Q: The target is the bacterial crossover junction endodeoxyribonuclease RuvC: MYTILGVDPGSATTGYGIIKEEEDNIEYIASGVIAMGRNICRYERIKVIFLDLSRIVESFSPTHFAIEDVFYSKNPKSALVLGEARGAAILAASIANVPIHEYSPREVKQAVTGSGAAHKSQVSFMLKKLLGLSEPPANTDESDALAVAICHAFRRREWEGK

The starting design is an 87-residue minibinder: MTKQDLVAILRALLKGVKAMGEPNSHWLIMAILKAIRKYENRKGKQASDDDIEDVQEIVDLFEKYVKKVERRRARGGDGDDDDDDDN

Predicted starting complex, target first:
Amino acid sequence: MYTILGVDPGSATTGYGIIKEEEDNIEYIASGVIAMGRNICRYERIKVIFLDLSRIVESFSPTHFAIEDVFYSKNPKSALVLGEARGAAILAASIANVPIHEYSPREVKQAVTGSGAAHKSQVSFMLKKLLGLSEPPANTDESDALAVAICHAFRRREWEGK
Amino acid sequence: MTKQDLVAILRALLKGVKAMGEPNSHWLIMAILKAIRKYENRKGKQASDDDIEDVQEIVDLFEKYVKKVERRRARGGDGDDDDDDDN
């Protein structure tokens, strides 16, 4: 039995999702966003992400941490901000000695929907089916984070089940 | 249509997915298993319109999966994995 924390770092918000994996089941535990105010400076944003994820790690005691890879951005400032958000999230897991796994956006889509080119709507549809939700999460950062966690669960099974 | 009928359909789909033996199939296997648990553990025997639609959506996923696998196999062994078409 594994508890997997998935994280989708973003420039304005950071999504998180927590699932429990058993032999023949995955189960939704929690999800949300780390919201940062419009007037919060960059340095305070890093602190908020680190402290909030540290609390999440402490509260849920995940056995694994899965995070989506940084996607190339044509805007250098946006890429830097995203890298800082990722760094803060990774540090929270690292300090707690939680194993860290990284997945590309294509890997996540492939694992959740069977297609690396899937649209966001198909990802949301599959989250509903895979987690037994009555509605998909309204916030896309939340959905993306849950998808990352599921990706880890299924990639681990593929490695072990073949 | 009863919930037991829905479970029977889902179990047939599960056997079909497993029999195809494709490596990237956990997403579909898990979706089917989740649906089986939903309906076999429910009290009451009649399926609602929403229950039937839920299962029909899984049937549609299975049909798309089968078509993708068959198209891949017809290309003469460019790998057994749907992922070979990804960029």

Where do they meet?

A: The site combines a helical surface of RuvC, including Phe125, Met126, Lys129, Leu130 and Phe154, with a loop and strand carrying Asp24, Asn25 and Ile26. The binder faces it with its second and third helices. All structures and outcomes here come from computed models of the interface, not from measurement.

Q: Each step starts from the parent, the best design so far. What does the binder's Leu61 to Gln do?

A: Leu61, on the third helix, rests against the target's Phe125 and Met126. The variant is a poorer predicted binder. Glutamine reaches the same residues, but its polar amide probably suits this oily patch less well.

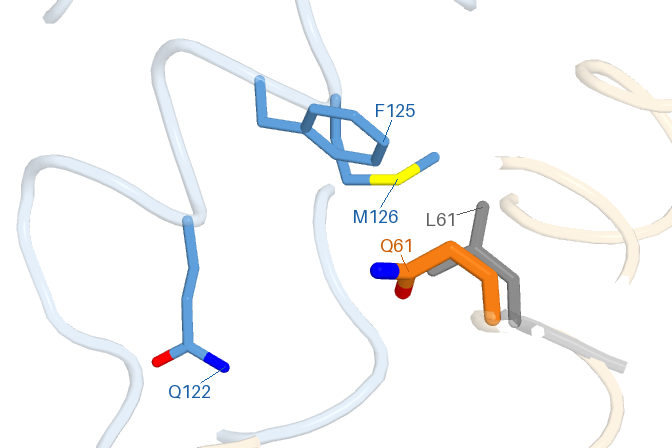
Binder Leu61 to Gln near Phe125 and Met126, with the old side chain gray, the new one orange and target residues blue. In every panel, a dashed line is a polar contact in that particular model; some don't hold up in repeat predictions, and the text doesn't count them.

Q: What about Asp85 to Glu, in the binder's tail?

A: Asp85 has no consistent contact with RuvC. Predicted binding is about the same, so the parent stays. Glutamate keeps the charge and only grazes the target's Ser115.

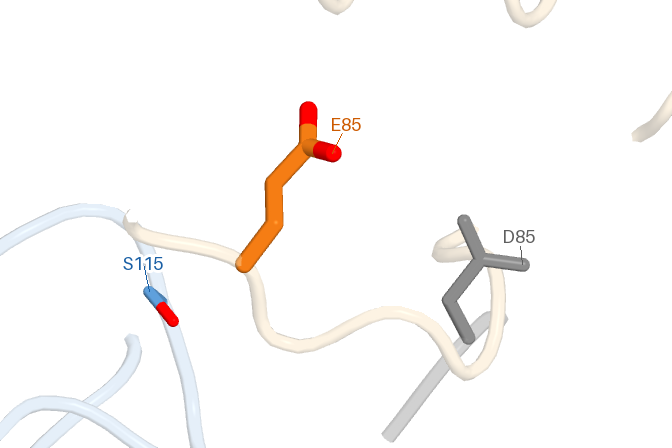
Asp85 to Glu near target Ser115, with the old binder overlaid on the new pose.

Q: And Lys34 to Leu together with Asp54 to Gln?

A: Lys34, on the binder's second helix, hydrogen-bonds to the target's Asn25 and Ile26 backbone and touches Leu131. Asp54, on the third, forms a salt bridge with target Lys129. This is a far poorer predicted binder, with no reliable placement on RuvC. Leucine cannot make those hydrogen bonds and glutamine lacks the charge, but either substitution could be responsible.

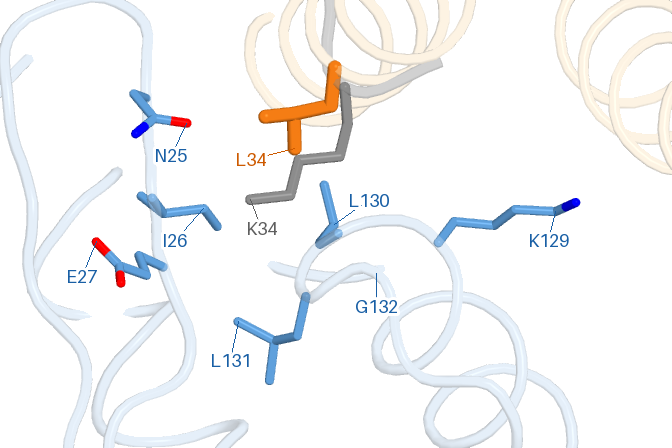
Lys34 to Leu beside target Asn25, Ile26 and Leu131.

Q: What happens with Met30 to Lys?

A: Met30, on the second helix, nestles among the target's Asp24, Asn25, Ile26, Leu130 and Phe154. Lysine makes a much poorer predicted binder, whose position is uncertain. Burying a charge among those hydrophobic side chains is likely costly.

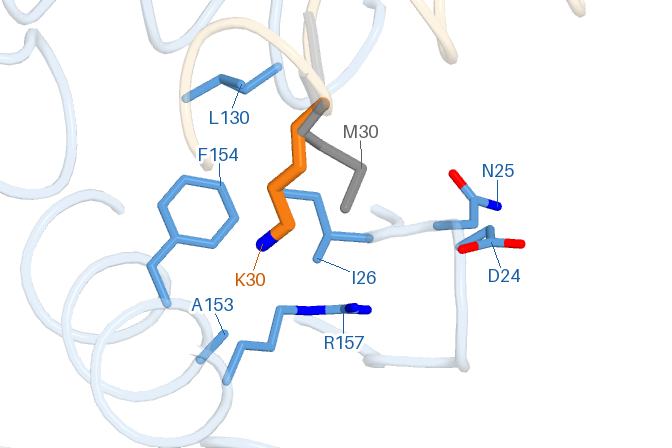
Met30 to Lys, overlaid on the parent's pose, near target Ile26, Leu130 and Phe154.

Q: How does Asp86 to Gln compare?

A: This tail residue has no stable partner on RuvC, and the substitution leaves predicted binding essentially unchanged. Glutamine finds no partner either, and it is not kept.

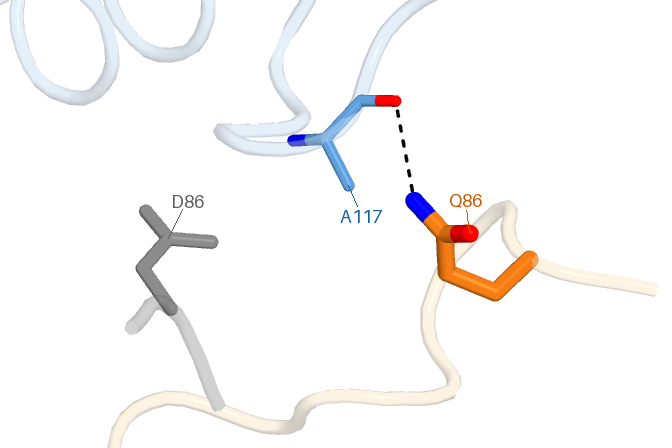
Asp86 to Gln near target Ala117, with the old binder overlaid on the new pose.

Q: What does Trp27 to Phe do?

A: Trp27, on the second helix, lies against the target's Val112, Thr113, Gly114, Met126 and Phe154. The variant is a comparable predicted binder, so tryptophan stays. Phenylalanine loses Phe154 but keeps the rest, suggesting that a smaller aromatic ring covers enough of this surface.

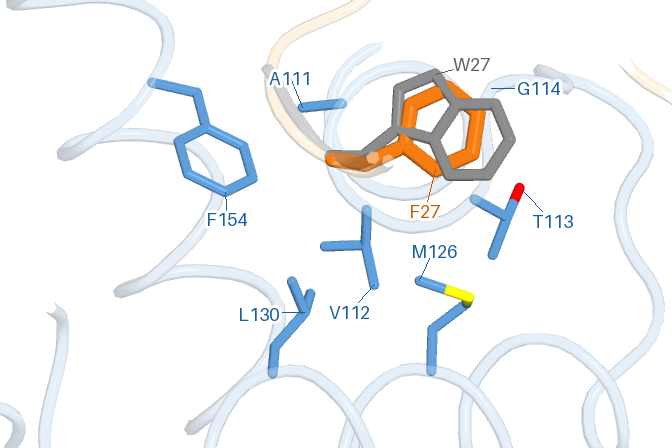
Trp27 to Phe beside target Val112, Thr113, Gly114, Met126 and Phe154.

Q: Suppose the binder takes Asn24 to Gln and Glu57 to Tyr.

A: Asn24, in a loop, brushes the target's Gln110, Gly114 and Glu158. Glu57, on the third helix, touches target Phe125 and forms a salt bridge with Lys129. Together the substitutions give a poorer predicted binder. Gln24 gains a hydrogen bond to Gln110, and Tyr57 still touches Phe125 and Lys129, but the salt bridge is gone and binder Leu61 leaves Phe125. Those losses may outweigh the gain, though neither substitution is tested alone.

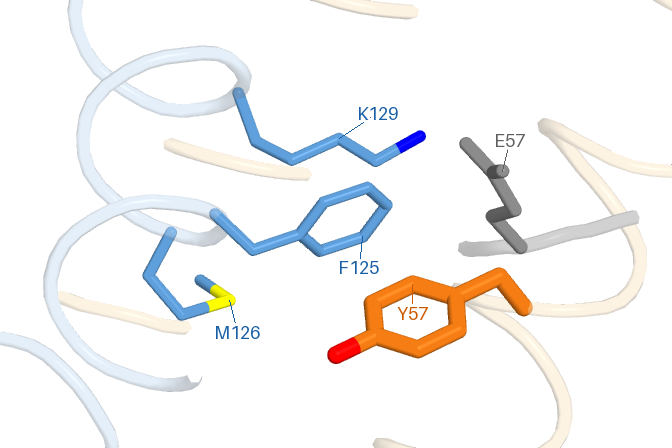
Glu57 to Tyr beside target Phe125, Met126 and Lys129.

Q: And Asn24 to Gln with Lys34 to Tyr?

A: Asn24 has only its light contacts, while Lys34 bonds to the target's Asn25 and Ile26 backbone. The pair is a poorer predicted binder than the parent. Gln24 just skims target Gln110 and Glu158, and Tyr34 leans on Leu131 and Gly132 without lysine's hydrogen bonds. Binder Leu33 gains target Asp24, while Met30 loses target Leu130. The missing hydrogen bonds are a plausible cause, but the effects cannot be separated.

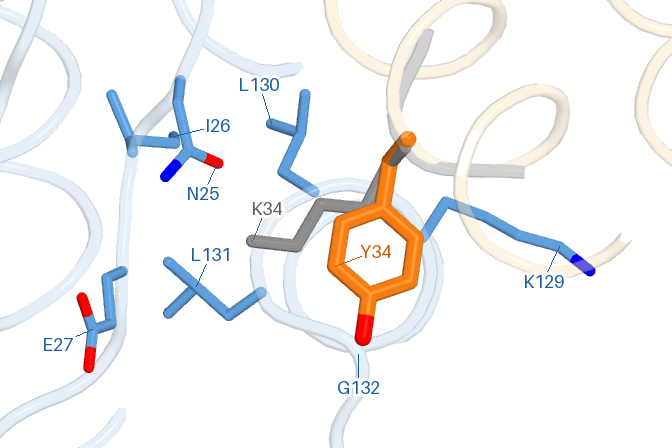
Lys34 to Tyr near target Asn25, Ile26, Leu131 and Gly132.

Q: What about Asn24 to Lys?

A: In place of the asparagine that skims the target's Gln110, Gly114 and Glu158, lysine gives a better predicted binder, which becomes the parent. Its long side chain settles against Gln110. That fuller contact may be the benefit, even though its positive charge sits near the target's similarly charged Arg155.

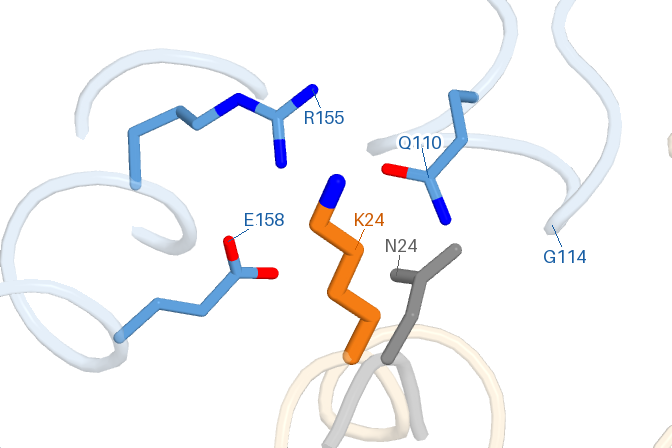
Asn24 to Lys among target Gln110, Gly114, Arg155 and Glu158.

Q: How do Asp54 to Glu and Leu61 to Met fare together?

A: Asp54 pairs with the target's Lys129, and Leu61 covers Phe125 and Met126. The result is a far poorer predicted binder, with no dependable docking arrangement. Both substitutions preserve the general chemistry, so length or shape may matter, though at which position is unclear.

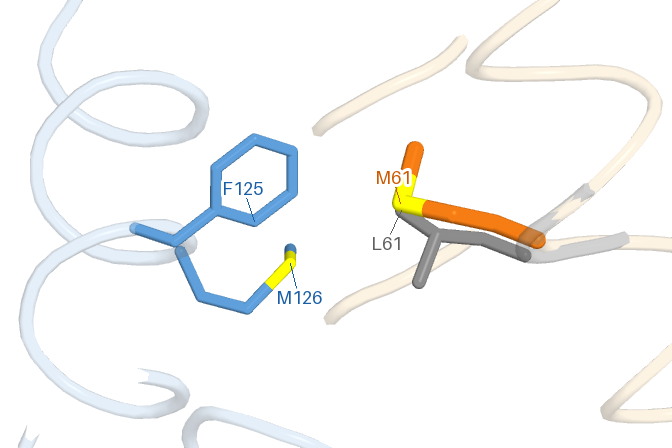
Leu61 to Met beside target Phe125 and Met126.

Q: What does Arg37 to Lys do?

A: Arg37, on the second helix, hydrogen-bonds to the backbone of target Asp24 and touches Asn25. Predicted binding hardly changes, and the parent is retained. Lysine keeps the hydrogen bond and now lies against Asp24, so either positively charged donor seems to serve.

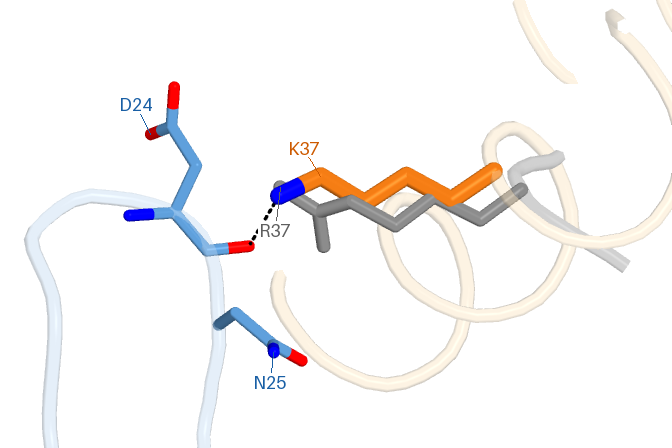
Arg37 to Lys beside target Asp24 and Asn25.

Q: And Leu33 to Met?

A: Leu33, on the same helix, rests on the target's Asp24. Methionine makes a poorer predicted binder. It still meets Asp24, while binder Lys34 loses a contact with target Leu130. The contacts offer little explanation beyond that small shift.

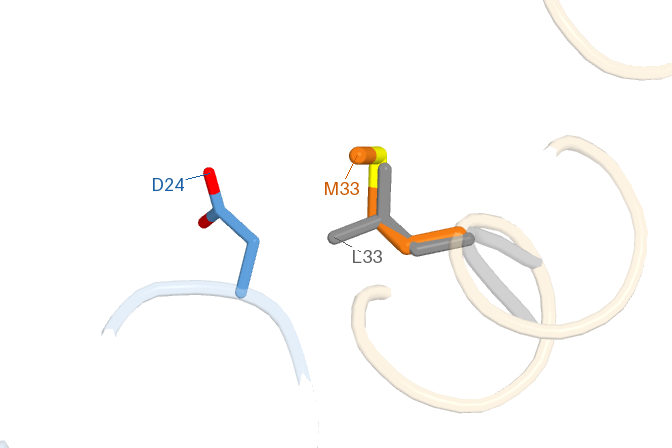
Leu33 to Met beside target Asp24.

Q: What follows from Arg37 to Met?

A: This replaces the arginine that bonds to the target's Asp24 backbone and touches Asn25. The variant is a much poorer predicted binder and cannot be placed with confidence. Methionine is long, but lacks the charge and hydrogen-bond donor that arginine and lysine share, which probably accounts for the drop.

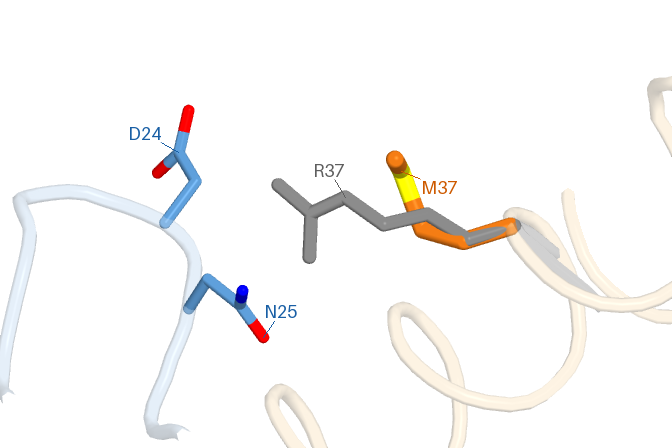
Arg37 to Met, overlaid on the parent's pose, near target Asp24 and Asn25.

Q: What about Asp54 to Gly?

A: Asp54 makes its salt bridge to target Lys129. With glycine, the design is a far poorer predicted binder, lacking a well-defined bound position. No side chain remains to meet Lys129, and glycine's flexibility may also loosen the helix.

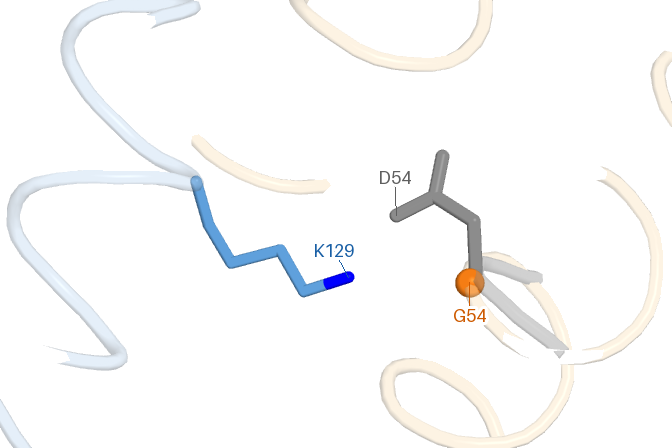
Asp54 to Gly, overlaid on the parent's pose, near target Lys129.

Q: How does Arg37 to Leu compare?

A: The arginine's partners are again the target's Asp24 backbone and Asn25. Leucine gives a far poorer predicted binder, with no trustworthy model of the complex. Like methionine, it offers this polar edge neither a charge nor a side-chain hydrogen bond, the likely shortcoming of both.

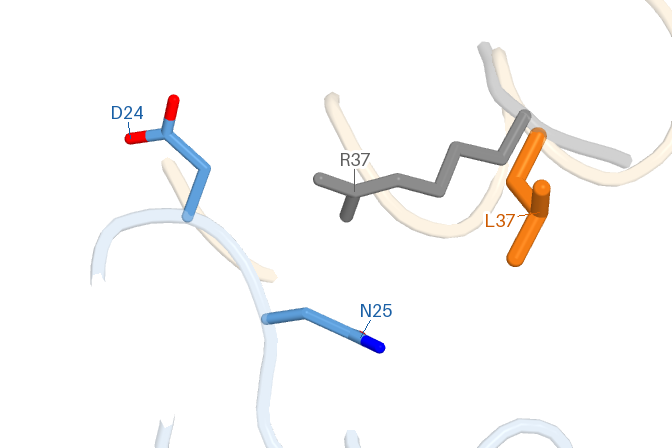
Arg37 to Leu, overlaid on the parent's pose, near target Asp24 and Asn25.

Q: And Asp54 to Asn with Glu63 to Lys?

A: Asp54 pairs with target Lys129, while Glu63, also on the third helix, has no regular contact with RuvC. This is a better predicted binder, and both substitutions enter the parent. Asn54 hydrogen-bonds to Lys129, Lys63 stays clear of the target, and binder Met30 loses target Ile26 and Leu130.

The contacts do not explain the gain, and neither substitution can take the credit alone. Still, position 54 apparently can do without a charge. A short polar side chain would fit all the results there, although glutamine and glutamate appear only alongside other substitutions.

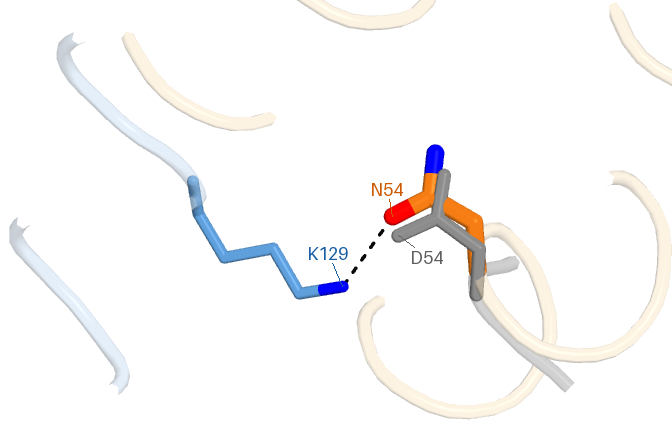
Asp54 to Asn beside target Lys129.

Q: What happens with Ala31 to Arg?

A: Ala31, on the second helix, lightly touches the target's Met126, Lys129 and Leu130. Arginine yields a much poorer predicted binder, for which no convincing placement emerges. It probably crowds a tight space while bringing positive charge close to Lys129.

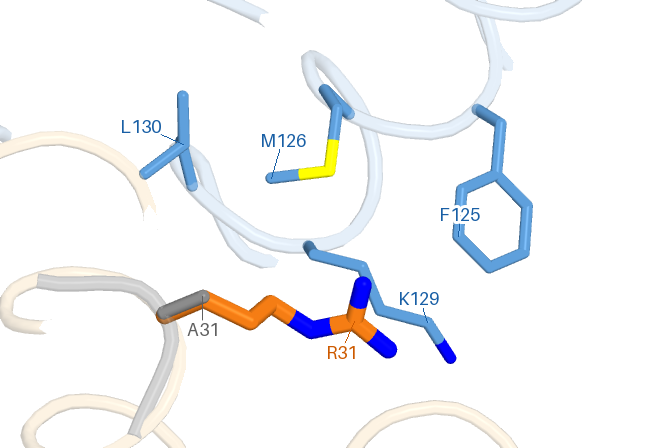
Ala31 to Arg, overlaid on the parent's pose, near target Met126, Lys129 and Leu130.

Q: What about Met30 to Phe?

A: In this parent, Met30 touches the target's Asp24 and Phe154. The variant is a better predicted binder and becomes the parent. The ring keeps those contacts and adds target Asn25, Ile26 and Arg157, while binder Lys34 gains target Gly132. A broad nonpolar side chain seems to fill this hollow more fully, which also fits the poor result with lysine.

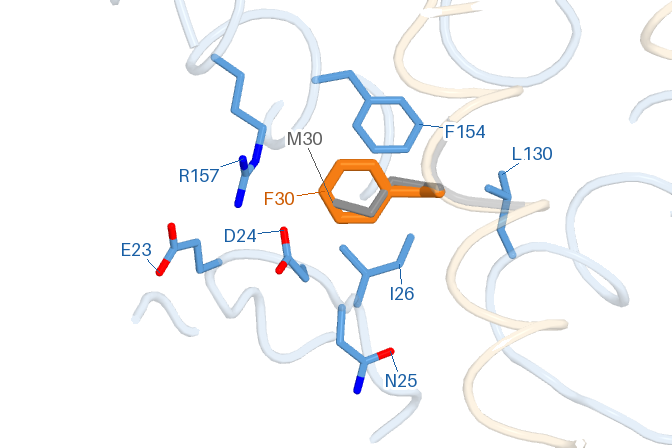
Met30 to Phe among target Asp24, Asn25, Ile26, Phe154 and Arg157.

Q: Which design is best overall?

A: The one carrying Asn24 to Lys, Met30 to Phe, Asp54 to Asn and Glu63 to Lys. It is a far better predicted binder than the starting design, with a confidently modelled interface: MTKQDLVAILRALLKGVKAMGEPKSHWLIFAILKAIRKYENRKGKQASDDDIENVQEIVDLFKKYVKKVERRRARGGDGDDDDDDDN

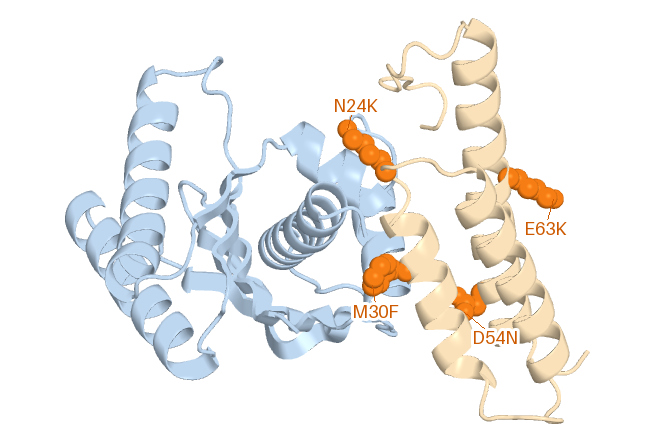
The final complex, with RuvC pale blue, the binder pale orange and side chains that differ from the start as orange spheres.

Q: What does this target want from a binder?

A: The predictions favor a hydrophobic center: phenylalanine at binder position 30 against the target's Ile26 and Phe154, an aromatic ring at 27, and leucine at 61 over target Phe125 and Met126. Alanine is preferred to arginine at 31, and leucine to methionine at 33.

Around that center, they favor polar partners. Binder Lys34 and an arginine or lysine at 37 supply hydrogen bonds to the target's stretch from Asp24 to Ile26. Glu57 and a short polar residue at 54 meet target Lys129, and Lys24 lies along target Gln110. The binder's His26, Lys68 and Asp82 also make contacts in the final model, but their importance is untested.

The predictions argue against lysine at 30, a bulky charged side chain at 31, nonpolar residues at 37, glycine at 54 and glutamine at 61. Replacing Lys34 or Glu57 also looks risky, though that evidence comes only from paired substitutions. The changes at tail positions 85 and 86 make little difference to predicted binding.